# Designing a minibinder against a peptidase M24 domain-containing protein

The target is a peptidase M24 domain-containing protein.

Target sequence: MVHDNLSTEEIERASQLLSAQDKAVALFEEIERDLIRPGITEKALNAEIYQLGLDRYGIKTHWHKRVIRSGPNTLSPFSDNPPDRVIQADDILVVDLGPVFEAWEADFGRTFVLGDDPNKKKLRDALEPIWNTVKAKYRENPDMSGDELYNISCQVAKQEGWDFGADIAGHLVGSFPHERIPRDRISLYIAKGNNDSMGLSGRDGFKRHWILEIHLHDRARGFGGFYEQLLTVD

Starting binder: SKEFQERYMQQAKDIWDIYNTAKTPKEAKKRLKENKEKYAGSPRLSELYNELLKEIKNAKTFRDLYRGIRKWGVTAYRRVYGQ

Here is the predicted structure of the unmutated complex.
Amino acid sequence: MVHDNLSTEEIERASQLLSAQDKAVALFEEIERDLIRPGITEKALNAEIYQLGLDRYGIKTHWHKRVIRSGPNTLSPFSDNPPDRVIQADDILVVDLGPVFEAWEADFGRTFVLGDDPNKKKLRDALEPIWNTVKAKYRENPDMSGDELYNISCQVAKQEGWDFGADIAGHLVGSFPHERIPRDRISLYIAKGNNDSMGLSGRDGFKRHWILEIHLHDRARGFGGFYEQLLTVD
Amino acid sequence: SKEFQERYMQQAKDIWDIYNTAKTPKEAKKRLKENKEKYAGSPRLSELYNELLKEIKNAKTFRDLYRGIRKWGVTAYRRVYGQ
């Protein structure tokens, strides 16, 4: 009589993650429409994004720092704090948010092109097809390791003419507070050296859920792009 | 306050660190109980942490501990951010 509780709990976890992502999609549509513009600084746009999320979606916290990177700052790793800058009319712009909806995490990232630069548009337009190709490779063997999917992510980007711009291609996601593995940081990530199967349950016996994130760099021209969302939930 | 929210987030990190580094559920529970002393200087954080200890009181497995931490997470979120 109670053996179905585990299956029900897995369905609920997946449903809550997907619901959080759907809200992040709606938030990003409003960010693009109403907030993104030349003449505002990255820091000021960050403050506007925070306020919009609070006012429209009740987002009271983000489980990671909000990342707003324009132009050359799009090449900075997540861990950096590059100098603030005024967003230019010809910029490429990355927004990476980890909003918490009730107790459930989203992790959502998109790239925007403010002007008409064909090279910036080419990079932005490559992100989603590459993300989809990498997801399709994952689905062919969902028990692959994080190392394997990272290598696939780098290979697909290279085949499409891009440098892969990060040391990771994703990480675990779940309910807030965000789960950490402090002594084995590599097992949190889709990254070189993570030889654990992505299909392994956590030590709690629950299915792990993953974010896939694609980082493309055009190093010759000095900009990059980013595309991030749920891998394991449809 | 923002300072309290940051201390709560550190408390959550400490809890997950213990959960993920303990070799057995019994060790995890012992270390979680001992970790309470870290918050003795803050009545609000101590009270919040005691709710975790209540949620895991009867936990026998890592699944039980995980469920207790997540249940605590929902309650804690509402107390830290919802009011």

All structures here are computer models, and every effect on binding is predicted from them rather than measured.

## Contacts around target Phe176 and Arg203

The first design puts glutamate in place of binder Lys23, which grazes target Arg203, and alanine in place of Tyr77, which lies against target Val100, Glu102 and Phe176. Predicted affinity falls, so the starting binder remains the current lead. No reliable pose emerges; losing the ring's broad contact seems the likelier cause, but the mutations are not separated.

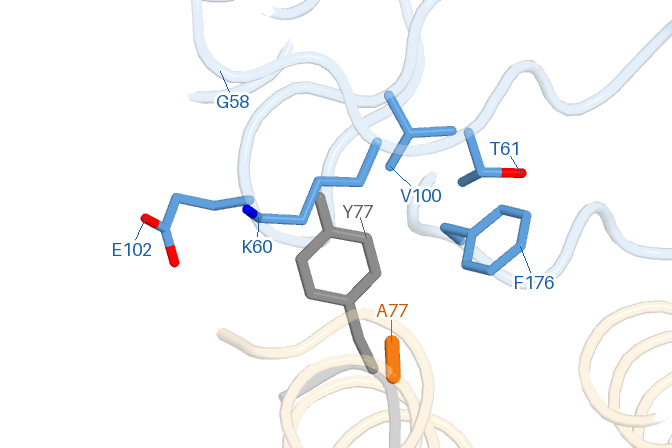
Alanine (orange) in place of binder Tyr77 (gray), overlaid on the earlier pose, with target residues including Val100, Glu102 and Phe176 in blue. Dashes in these pictures mark polar contacts in a single prediction; the text counts only contacts that most of the models share.

Next come phenylalanine in place of binder Tyr19 and tyrosine in place of Arg67. Tyr19 rests on target Arg203 and hydrogen-bonds to it and to the Asp204 backbone, while Arg67 forms a salt bridge with target Glu9. Predicted affinity drops. The binder's placement is uncertain, perhaps because a hydroxyl and a charge pair go together.

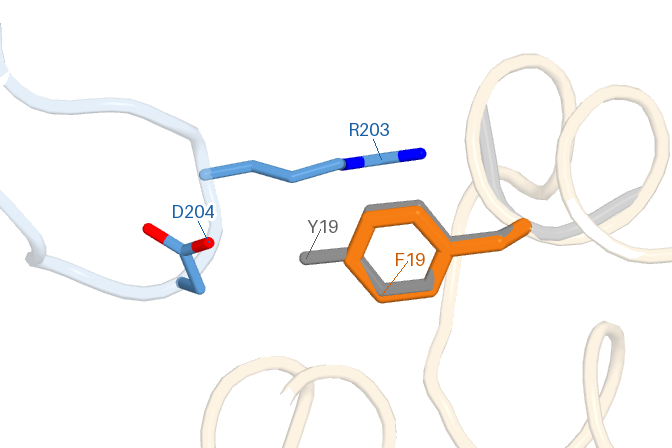
Phenylalanine in place of binder Tyr19, overlaid on the earlier pose beside target Arg203 and Asp204.

Glutamine in place of binder Lys13, which sits near the similarly charged target Arg180, is paired with phenylalanine in place of Tyr81, which leans on target Lys60 and Thr61. Predicted affinity holds about level, and neither is kept. Gln13 hydrogen-bonds to Arg180 and Phe81 preserves the packing, but hydrogen bonds to the target backbone at Asp204 and Gly205 disappear, possibly cancelling any gain.

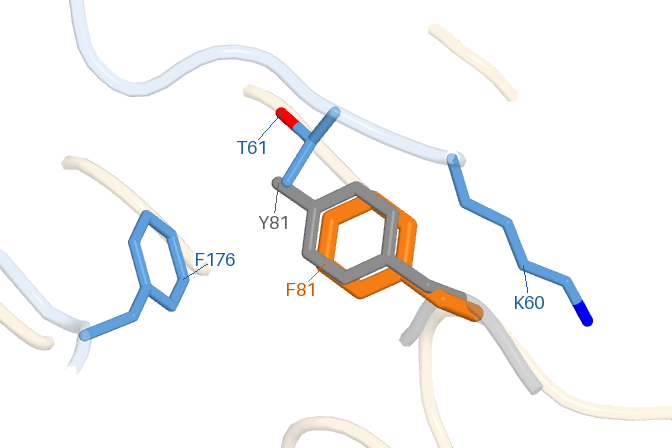
Phenylalanine in place of binder Tyr81, with target Lys60, Thr61 and Phe176.

Binder Asn20 hydrogen-bonds to the backbone of target Arg180 and, through its own backbone, to target Arg203. With aspartate in place of Asn20, predicted affinity falls. The pose is unresolved, but aspartate lacks the amide that can donate a hydrogen bond to a backbone carbonyl, which may explain the loss.

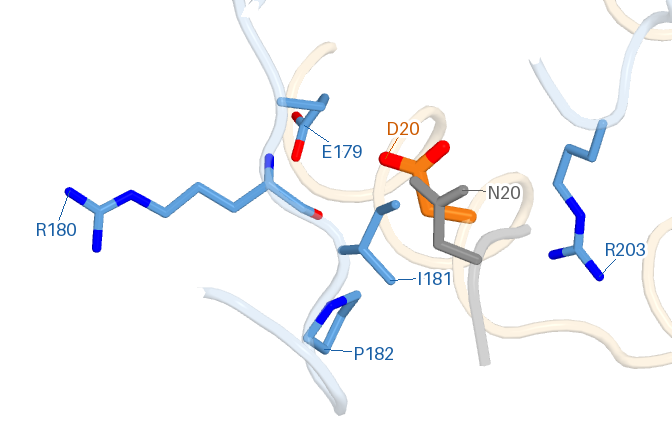
Aspartate in place of binder Asn20, near target Glu179, Arg180 and Arg203.

Asparagine in place of binder Arg70 alters a residue that touches and hydrogen-bonds to target Ser175. This mutation alone makes predicted affinity fall sharply. There is no dependable pose to inspect; presumably the short, neutral side chain cannot supply arginine's reach or charge.

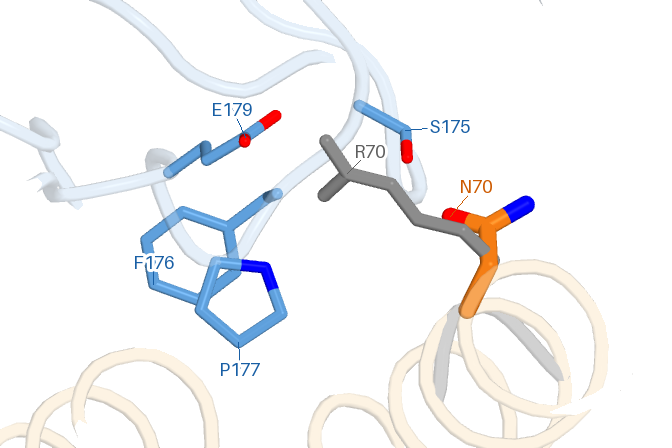
Asparagine in place of binder Arg70, overlaid on the earlier pose near target Ser175 and Glu179.

Another design has asparagine in place of binder Phe62, which lies against target Arg203, and serine in place of Tyr77, which covers target Val100, Glu102 and Phe176. The fall in predicted affinity is large. The binder finds no settled position, plausibly because aromatic packing is removed at both ends of its fourth helix.

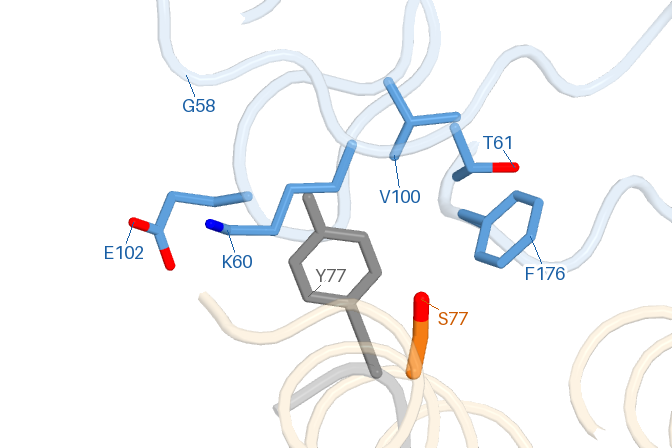
Serine in place of binder Tyr77, overlaid on the earlier pose with target Val100, Glu102 and Phe176.

## The first helix and its neighbours on the target loops

Histidine in place of binder Trp16 changes the ring that hydrogen-bonds to the backbone of target Pro177. Predicted affinity falls. No trustworthy pose results; histidine can also donate a hydrogen bond, but its smaller ring may not reach the same carbonyl.

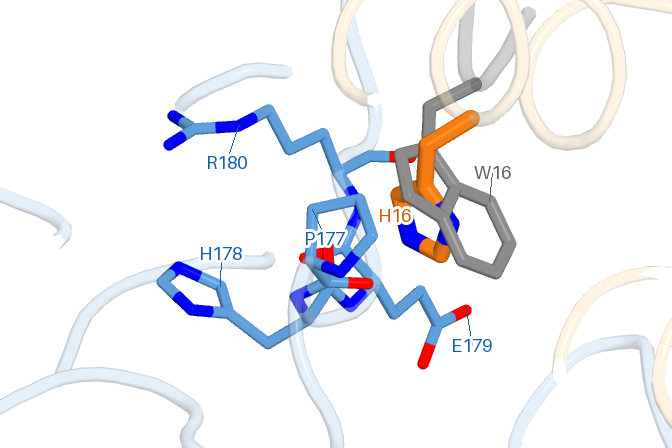
Histidine in place of binder Trp16, beside target Pro177 through Arg180.

Aspartate in place of binder Tyr19, the partner of target Arg203 and Asp204, comes with glutamine in place of Tyr77, on the target's Val100 and Phe176 patch. Predicted affinity falls steeply. The new contacts cannot be assigned, though both rings are gone and Asp19 might be repelled by Asp204.

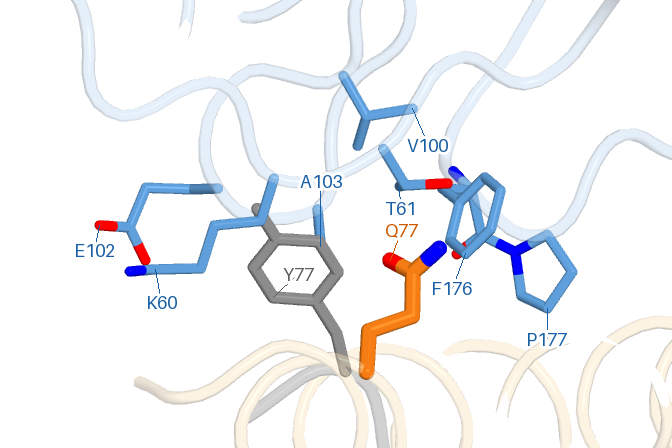
Glutamine in place of binder Tyr77, overlaid on the earlier pose near target Val100, Glu102 and Phe176.

The binder next receives arginine in place of Lys13, near target Arg180, and arginine in place of Tyr19, against target Arg203. Here predicted affinity declines. The geometry is uncertain, but each new arginine would face a target arginine, so repulsion is a reasonable guess.

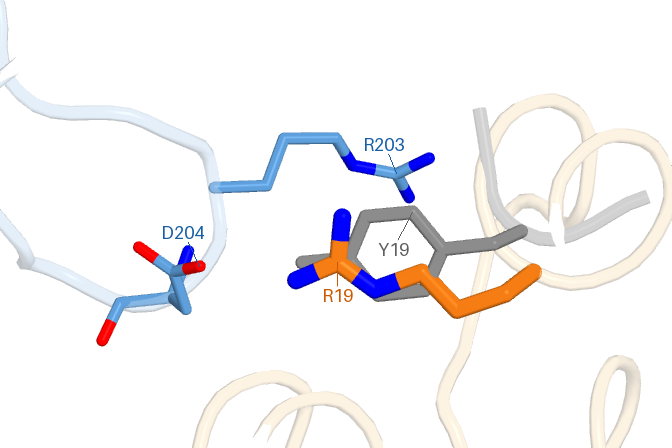
Arginine in place of binder Tyr19, with target Arg203 and Asp204.

Tyrosine in place of binder Trp16, the donor to target Pro177, accompanies lysine in place of Tyr66, which rests on target Asp204 and Phe206. Together they send predicted affinity far down. Without a credible pose, a displaced hydrogen bond and lost ring packing both remain possible causes.

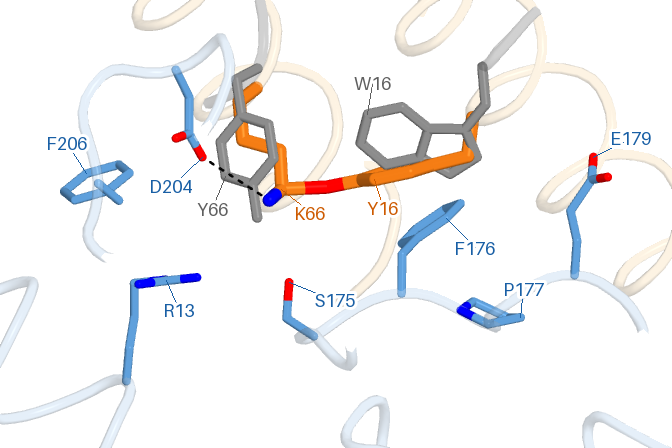
Lysine in place of binder Tyr66 and tyrosine in place of Trp16, near target Pro177, Asp204 and Phe206.

## The fourth helix, from target Ala103 to Asp204

Still on the starting binder, glutamate goes in place of Gln5, which has no steady target contact, and isoleucine in place of Val74, which touches target Ala103. Predicted affinity rises, and this design becomes the current lead. Glu5 has no regular partner either, Ile74 stays on Ala103, and binder Tyr81 gains a hydrogen bond to target Thr61. The larger isoleucine may fill the space better, although its effect is not isolated.

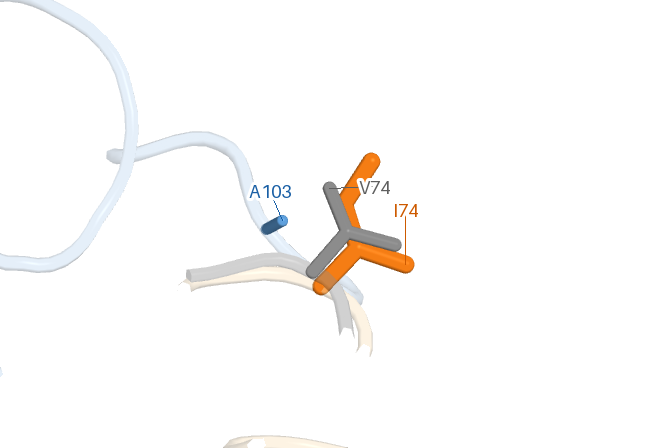
Isoleucine in place of binder Val74, against target Ala103.

The following design has glutamine in place of binder Arg67, salt-bridged to target Glu9, and glutamate in place of Tyr77, over target Val100, Glu102 and Phe176. Against the current lead, predicted affinity falls heavily. No clear pose is found; the charge pair is necessarily lost, and Glu77 would bring an acid close to Glu102.

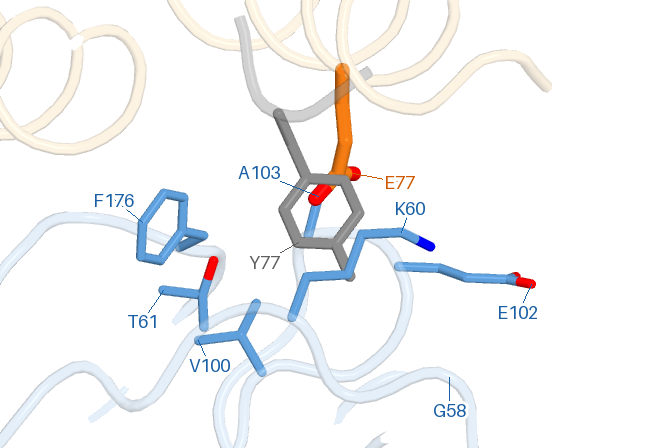
Glutamate in place of binder Tyr77, with target Val100, Glu102 and Phe176.

Tryptophan in place of binder Phe62, on target Arg203, is combined with glutamate in place of Tyr66, on target Asp204 and Phe206. Predicted affinity rises, and both mutations join the current lead. Trp62 stays against Arg203, and Glu66 touches Arg203 and Asp204 despite the nearby negative charges of target Glu179 and Asp204.

Around them, binder Arg70 gains a salt bridge to Asp204 and Arg67 hydrogen-bonds to its backbone, while binder Tyr19, Ala22 and Arg63 give up hydrogen bonds to that loop. The benefit may lie in this rearrangement, and neither mutation can be credited alone.

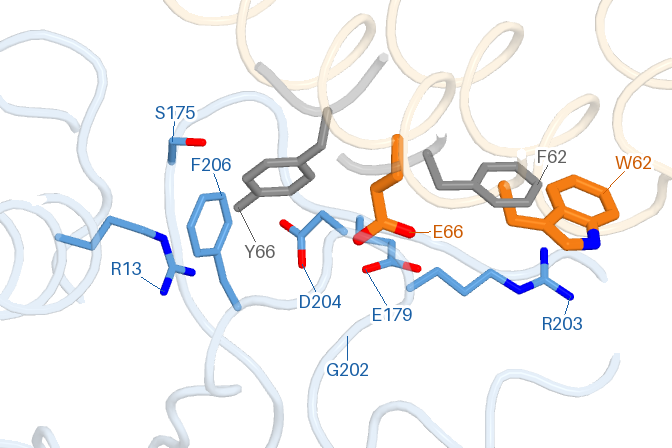
Glutamate in place of binder Tyr66 and tryptophan in place of Phe62, near target Glu179, Arg203 and Asp204.

In the current lead, binder Arg70 forms salt bridges with target Glu179 and Asp204, and binder Ile74 nestles against target Ala103, Trp104 and Ser175. Valine in place of Arg70 with threonine in place of Ile74 brings a large fall in predicted affinity. The pose is undetermined, but the result echoes the earlier loss of Arg70, and a smaller, polar residue at 74 may add to it.

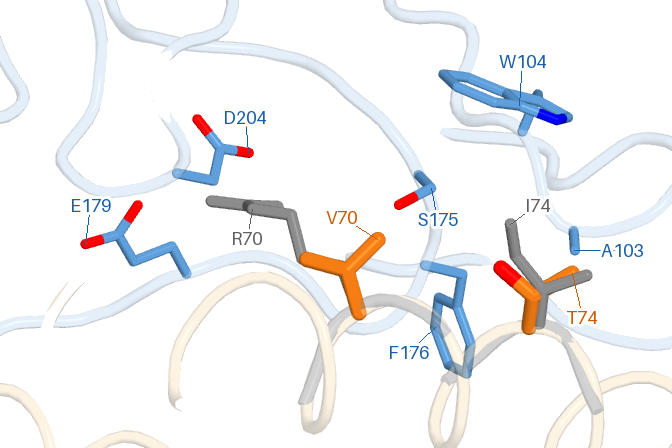
Threonine in place of binder Ile74 and valine in place of Arg70, overlaid on the earlier pose near target Trp104, Glu179 and Asp204.

Lysine in place of binder Trp62 and leucine in place of Arg63 change residues lying against target Arg203 and Asp204, respectively. Predicted affinity falls a long way. The binder cannot be placed reliably; Lys62 would meet a positive charge, and Leu63 would offer little to an acid.

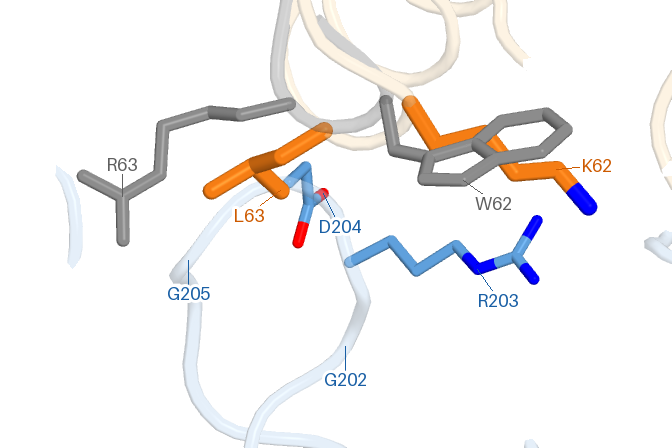
Leucine in place of binder Arg63 and lysine in place of Trp62, overlaid on the earlier pose beside target Arg203 and Asp204.

## The first helix, from target Arg180 to Thr61

Glutamate in place of binder Lys13, which lies against target Arg180, is tried with aspartate in place of Asn20, now touching target Ile181 and hydrogen-bonded to Glu179 and the Arg180 backbone. Predicted affinity falls sharply. Glu13 only brushes Arg180, while Asp20 forms a salt bridge with it and touches target Pro182. Binder Trp16 loses its hydrogen bond to target Pro177, and binder Tyr8 and Ala12 lose their packing, suggesting that the new charge pair comes at the cost of the helix's fit.

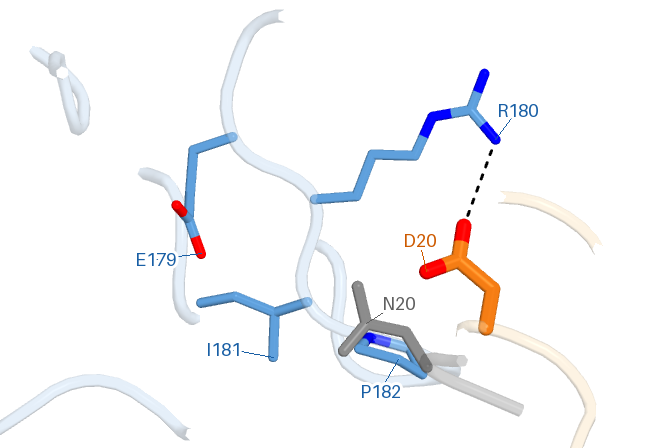
Aspartate in place of binder Asn20, alongside target Glu179 through Pro182.

Lysine in place of binder Met9 changes a side chain resting on target Phe176. Predicted affinity rises, making this the current lead. Lys9 hydrogen-bonds to target Thr61, as does binder Glu5, so these polar contacts probably secure the start of the helix better than methionine's packing does.

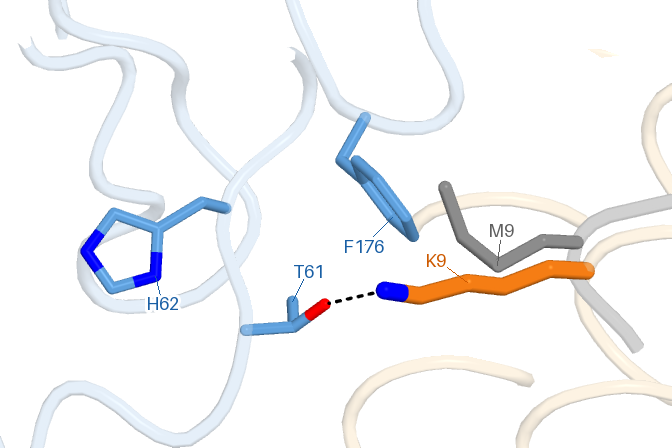
Lysine in place of binder Met9, with target Thr61, His62 and Phe176.

Phenylalanine in place of binder Tyr8 removes the hydroxyl from a ring that meets target Phe176. Predicted affinity is essentially unchanged, and Tyr8 stays. Phe8 keeps the contact, suggesting that the ring is what counts. Elsewhere, binder Ala12 reaches Phe176 and binder Tyr77 bonds to the target's Val100 backbone, while binder Glu5 and Asn20 lose hydrogen bonds to target Thr61 and Glu179.

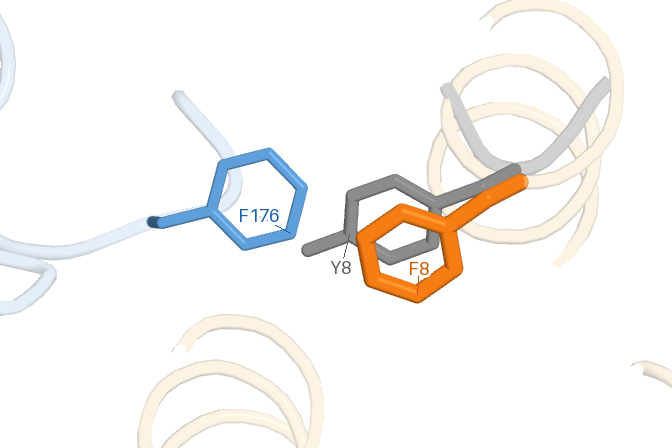
Phenylalanine in place of binder Tyr8, against target Phe176.

## The whole interface

The best design carries Glu5, Lys9, Trp62, Glu66 and Ile74. Its predicted affinity is far above that of the starting binder, and its interface is modelled with confidence.

Final binder: SKEFEERYKQQAKDIWDIYNTAKTPKEAKKRLKENKEKYAGSPRLSELYNELLKEIKNAKTWRDLERGIRKWGITAYRRVYGQ

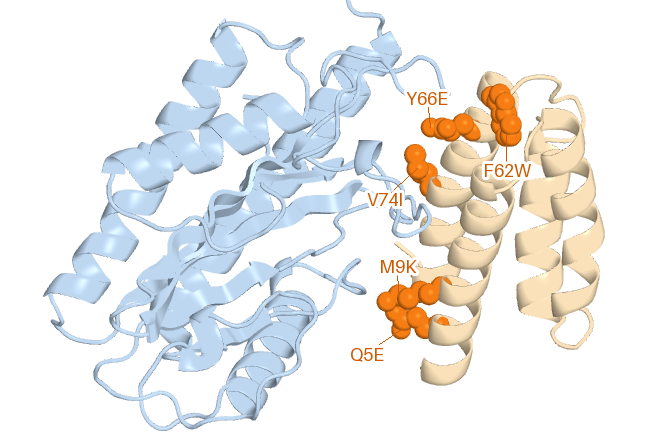
The final complex, with the target pale blue, the binder pale orange and the mutated side chains as orange spheres.

On the binder's fourth helix, the predictions favor a long, positive arginine at 70, reaching target Glu179 and Asp204. They also favor an aromatic ring at 62 against target Arg203, a branched hydrophobic residue at 74 on target Ala103, and tyrosine at 77 over target Val100 and Phe176, although these preferences rest on paired mutations. Glutamate suits 66, at least alongside Trp62.

On the first helix, they favor Trp16 and Asn20 as hydrogen-bond donors to the target backbone, lysine at 9 toward target Thr61, and probably tyrosine at 19. The hydroxyls of binder Tyr8 and Tyr81 appear dispensable. The predictions argue against shortening Arg70, replacing the ring at 77 with small or polar side chains, and putting aspartate at 20, even where it can form a salt bridge.